The target was a DUF465 domain-containing protein from Pseudomonas.

Target sequence: MVAEHNLHKDFPDKVQKFEELRQNNPEFAKLIEQYDALDQEILEIEGMVENSGDEELNRCRRERVVIKDKIARELQGS

Starting antibody Fv: VH: QITLKESGPTLVKPTQTLTLTCTVSGFSVANYYVNWIRQPPGKALEWLGVIDHKGNTDYNAAFMSRLTITKDNSKNQVVLTMNNMDPVDTATYYCARNEFRYRISPLLYWGQGTLVTVSS VL: DIQMTQSPSSLSASVGDRVTITCKASQDISDWLAWYQQKPGKAPKLLIYDATTLETGVPDRFSGSGYGTDFTFTISSLQPEDIATYFCQQYDDYPWTFGQGTKLEIK

All structures and effects described here are predictions from a structural model and have not been verified by measurement.

Introduced into the binder, H:F100I gave a lower predicted affinity than the starting design (H: and L: mark the binder's heavy and light chains, each numbered sequentially). H:Phe100, in CDR-H3, had packed against target Leu38, Arg59 and Glu63. The mutant could not be placed reliably, so its contacts were unknown, but the smaller, branched isoleucine probably could not cover the same surface as a flat ring.

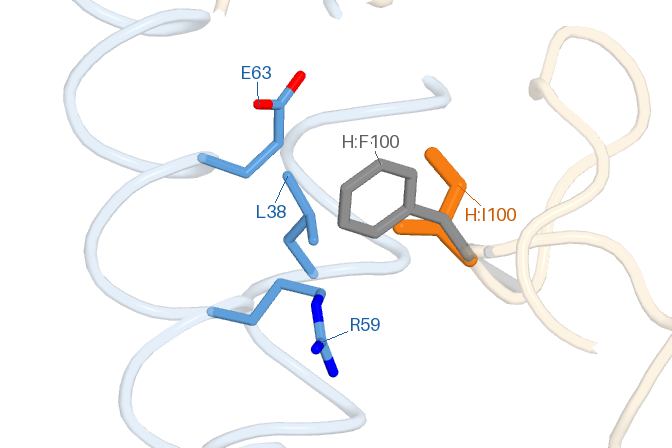
H:F100I overlaid on the earlier pose, with the old side chain gray, the new one orange, and target Leu38, Arg59 and Glu63 blue. The close-ups each come from a single predicted structure, whose polar contacts are dashed; the discussion ignores those that don't recur across predictions.

Our calculations indicated that H:F100R strongly disfavored complex formation, and no dependable binding geometry emerged. Arginine would bring a positive charge close to target Arg59 and offer Leu38 a poorer nonpolar partner, which may have outweighed any attraction to Glu63.

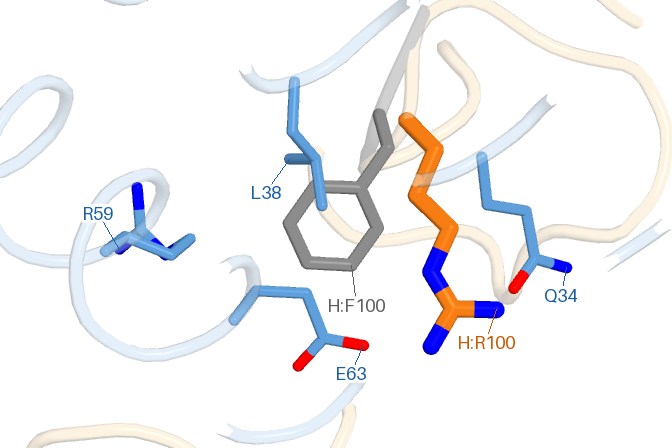
H:F100R overlaid on the earlier pose, with target Gln34, Leu38, Arg59 and Glu63.

The model's output for H:R101G was impaired binding. H:Arg101, also in CDR-H3, had rested against target Glu41 and formed salt bridges with both Glu41 and Glu44. The mutant's position was uncertain, but glycine has no side chain to pair with these acids, and it may also have loosened the loop.

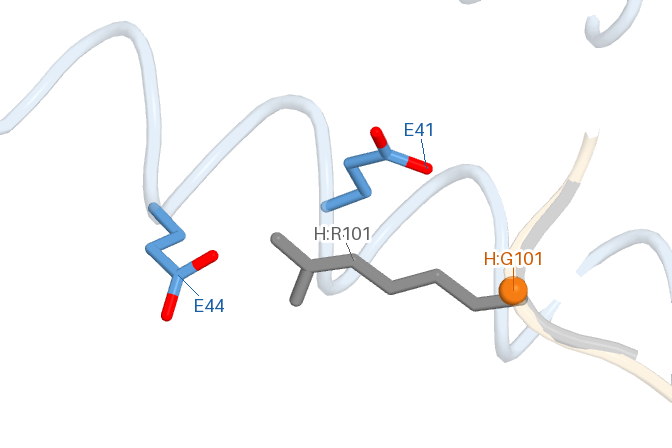
H:R101G overlaid on the earlier pose, with target Glu41 and Glu44.

L:D50E, in CDR-L2, was expected to lower affinity sharply. L:Asp50 had formed a salt bridge with target Lys70 while lying near the negative charge of target Glu63. Glutamate keeps the charge but reaches one methylene farther, which could have tipped the balance from attraction toward repulsion. There was no trustworthy structure of the mutant to confirm this.

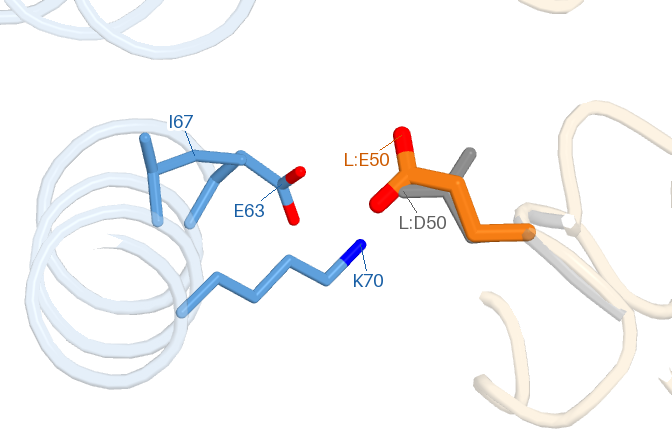
L:D50E overlaid on the earlier pose, with target Glu63, Ile67 and Lys70.

In the H:Y109R mutant, modelled binding was about as strong as in the starting design, which remained the best design so far. H:Tyr109, in CDR-H3, had hydrogen-bonded to target Glu56 and Arg59 and packed against Glu56. Arginine kept none of these contacts and placed a like charge near Arg59, while the framework residue H:Ile2 also lost its contact with Glu56. The contacts did not explain why these changes were tolerated.

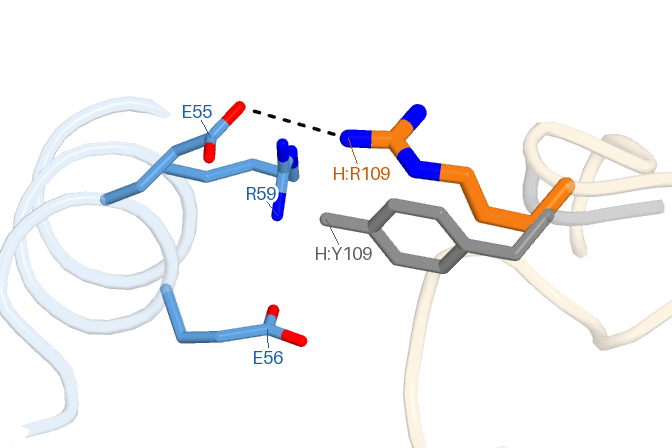
H:Y109R, with target Glu55, Glu56 and Arg59.

The H:R101W mutant was predicted to lose much of its affinity, and it found no convincing position on the target. Tryptophan offers a broad surface for packing but cannot form arginine's salt bridges with target Glu41 and Glu44. Together with the glycine result, this suggested that the site needed positive charge more than bulk.

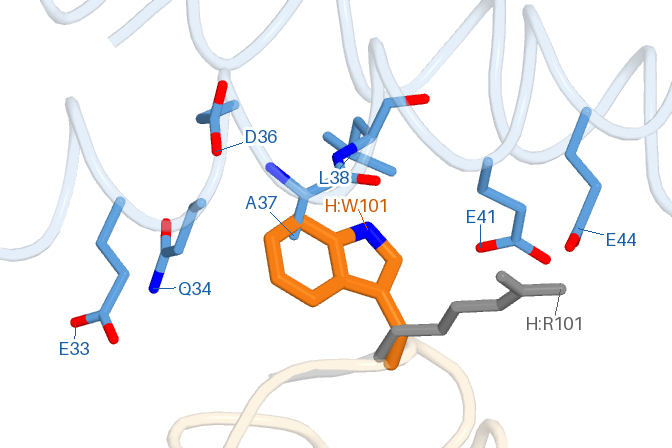
H:R101W overlaid on the earlier pose, with target residues including Ala37, Leu38, Glu41 and Glu44.

Placed in CDR-H3, H:Y102R severely compromised the computed affinity. H:Tyr102 had lain against target Gln34, Ala37 and Leu38, an uncharged patch of helix well suited to an aromatic ring. The new contacts could not be established, but arginine there would probably have had to shed water with little compensation for its charge.

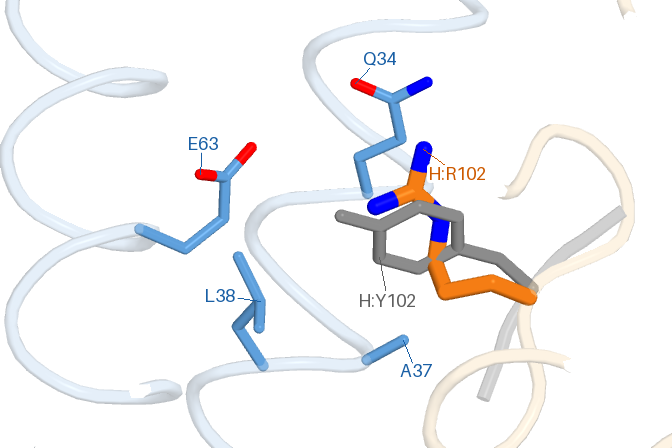
H:Y102R overlaid on the earlier pose, with target Gln34, Ala37, Leu38 and Glu63.

Our calculations indicated that H:Y109N disfavored complex formation, leaving the arrangement of the complex in doubt. Asparagine can form hydrogen bonds, but it may have been too short to reach target Glu56 and Arg59 as tyrosine did. Since arginine had given up those bonds at little cost, side-chain size seemed a better explanation than hydrogen bonding alone.

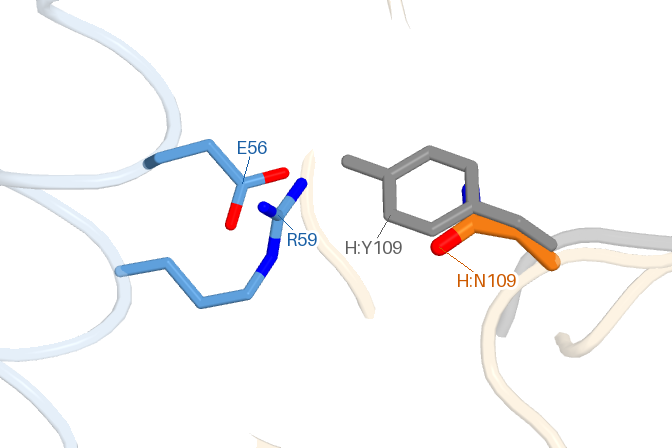
H:Y109N overlaid on the earlier pose, with target Glu56 and Arg59.

For H:F100K, the model reported greatly impaired binding and no reliable placement. Lysine replaced the ring that had covered target Leu38, Arg59 and Glu63 with a flexible, positively charged chain. As with arginine, poorer packing and repulsion from Arg59 were plausible causes.

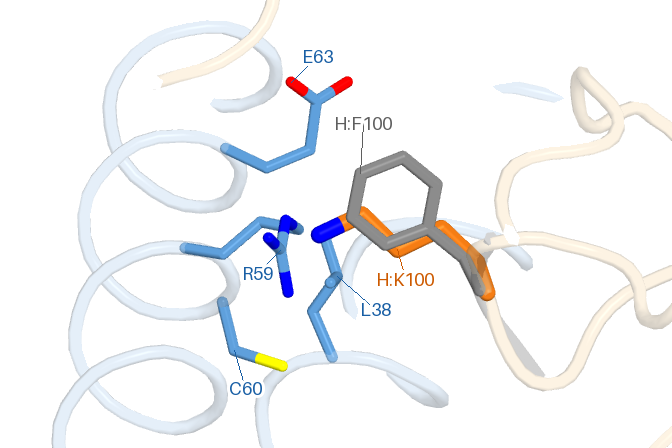
H:F100K overlaid on the earlier pose, with target Leu38, Arg59, Cys60 and Glu63.

H:I104W, in CDR-H3, was expected to raise affinity for the target. H:Ile104 had only grazed target Lys30 and Gln34, whereas tryptophan packed against Lys30 and Glu33. Both of these charged residues have nonpolar methylene groups on which a ring can rest, and the larger indole probably spanned a gap that isoleucine had left open. The substitution was carried forward, making this mutant the best design so far.

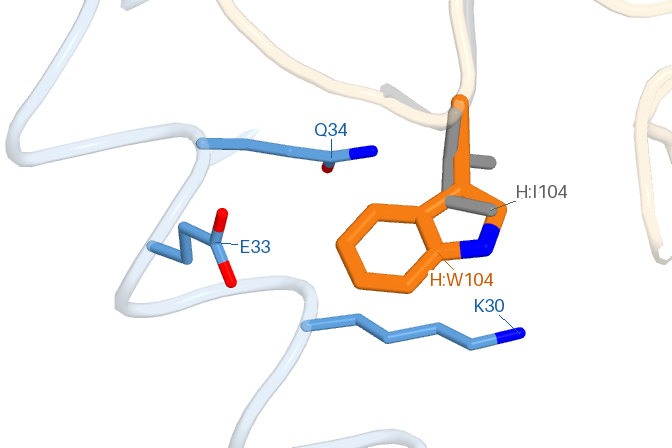
H:I104W, with target Lys30, Glu33 and Gln34.

With H:Y33K added, predicted binding was weaker than in the best design so far. H:Tyr33, in CDR-H1, had made only glancing contact with target Glu33, and lysine formed no lasting contact despite its complementary charge. Elsewhere, H:Glu99 lost its salt bridge with target Arg59, while H:Phe100 gained packing against target Cys60 and H:Tyr102 a hydrogen bond to target Glu63. These shifts suggested that H:Tyr33 helped to position CDR-H3, and the tyrosine was retained.

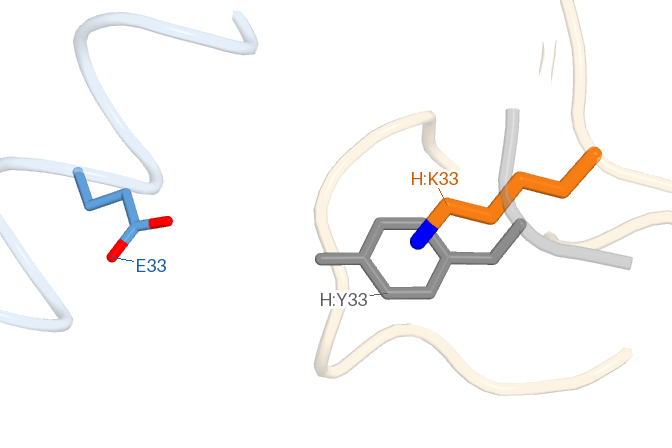
H:Y33K, with target Glu33.

The H:R101L mutant was predicted to lose a great deal of affinity relative to the best design so far. Its binding geometry was unresolved. Leucine might imitate the nonpolar stem of arginine against target Glu41, but it lacks the charged tip that had paired with Glu41 and Glu44, which again pointed to the salt bridges.

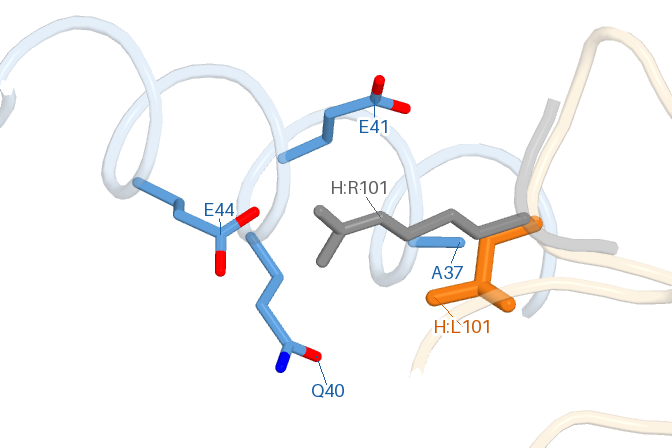
H:R101L overlaid on the earlier pose, with target Ala37, Gln40, Glu41 and Glu44.

Introduced at the same position, H:R101F gave a much lower computed affinity, with no contacts that could be trusted. A phenyl ring cannot balance the charges of target Glu41 and Glu44 as arginine did. Tiny, aliphatic and aromatic replacements had now all fared worse, and the missing positive charge was their likeliest common fault.

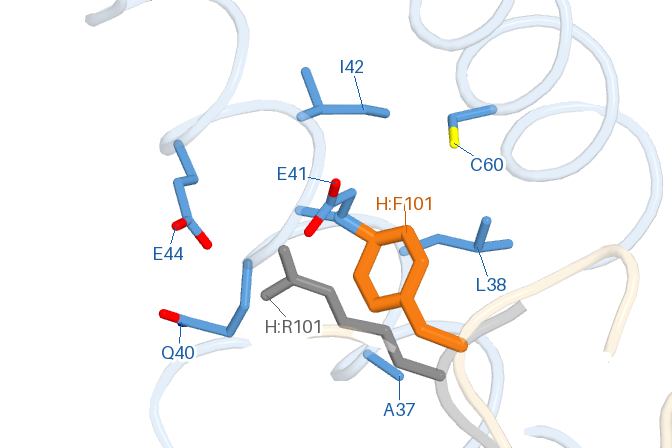
H:R101F, with target residues including Ala37, Leu38, Glu41 and Glu44.

Our calculations indicated that H:Y109N, this time in the design carrying H:I104W, strongly disfavored complex formation. In that design, H:Tyr109 had packed against target Glu56 and hydrogen-bonded to it. The mutant again could not be positioned with certainty, and the tryptophan evidently did not make the shorter side chain tolerable.

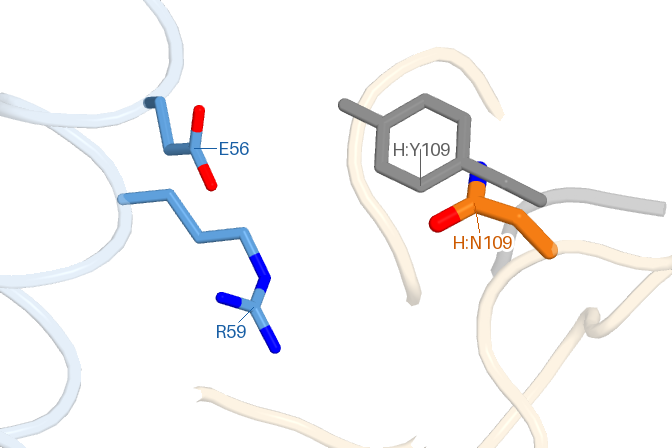
H:Y109N, with target Glu56 and Arg59.

The model's output for L:W32Y, in CDR-L1, was improved binding over the best design so far. L:Trp32 had packed against target Lys30. Tyrosine preserved that contact and added a hydrogen bond to target Gln34, so the gain probably came from keeping an aromatic face while supplying a well-placed hydroxyl. This substitution was carried forward alongside H:I104W.

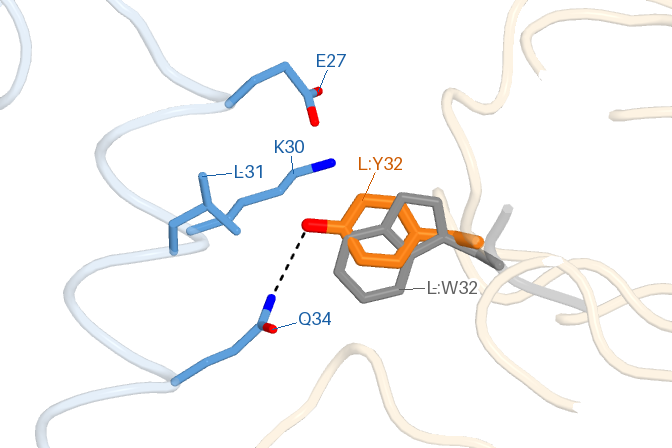
L:W32Y, with target Glu27, Lys30, Leu31 and Gln34.

H:F100S was expected to lower the affinity of this double mutant substantially. No credible arrangement of the complex was obtained, but the small, polar serine could hardly have replaced the ring's packing against target Leu38, Arg59 and Glu63. Because serine is uncharged, the result suggested that losing the ring was costly even without added repulsion.

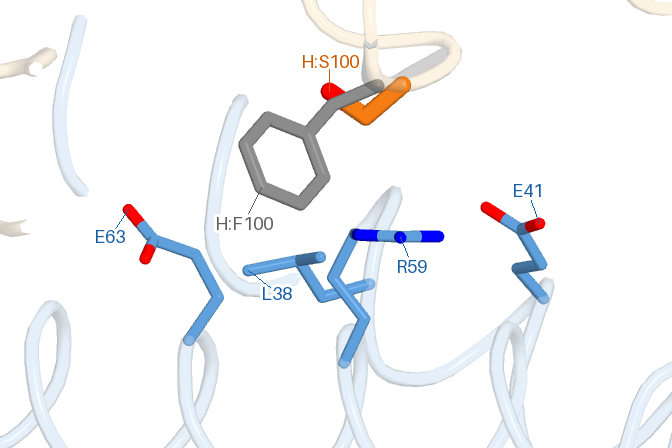
H:F100S overlaid on the earlier pose, with target Leu38, Glu41, Arg59 and Glu63.

The best design overall was H:I104W/L:W32Y, which had a confidently modelled interface and was predicted to bind far better than the starting design.

Final sequence: VH: QITLKESGPTLVKPTQTLTLTCTVSGFSVANYYVNWIRQPPGKALEWLGVIDHKGNTDYNAAFMSRLTITKDNSKNQVVLTMNNMDPVDTATYYCARNEFRYRWSPLLYWGQGTLVTVSS VL: DIQMTQSPSSLSASVGDRVTITCKASQDISDYLAWYQQKPGKAPKLLIYDATTLETGVPDRFSGSGYGTDFTFTISSLQPEDIATYFCQQYDDYPWTFGQGTKLEIK

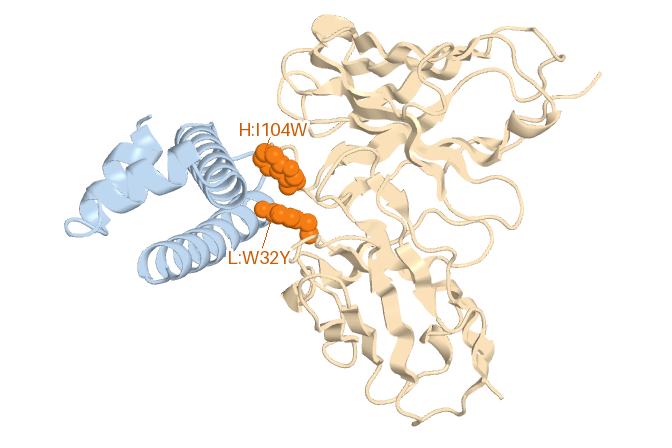
The whole final complex, with the target pale blue, the binder pale orange and the side chains of H:I104W/L:W32Y as orange spheres.

Against this helical target, the predictions favored aromatic packing combined with well-placed charges, much of it from CDR-H3. They preferred H:Phe100 against target Leu38, Arg59 and Glu63, H:Tyr102 against target Gln34, Ala37 and Leu38, and the positive H:Arg101 opposite target Glu41 and Glu44. Around target Lys30 they favored the large ring of H:Trp104, together with L:Tyr32, which could both pack and hydrogen-bond to target Gln34. Position H:109 appeared to need a long side chain, either tyrosine or arginine.

Further salt bridges completed the modelled interface, linking H:Arg97 to target Glu56, H:Glu99 and L:Glu55 to target Arg59, L:Asp31 and L:Asp50 to target Lys70, and L:Asp92 to target Lys30. Of these binder residues only L:Asp50 was varied, so the importance of the others remained untested. The predictions argued against lengthening that aspartate, removing the rings at H:100 or H:102, neutralizing H:101, shortening H:109 to asparagine, or replacing H:Tyr33 with lysine, even though that tyrosine scarcely met the target.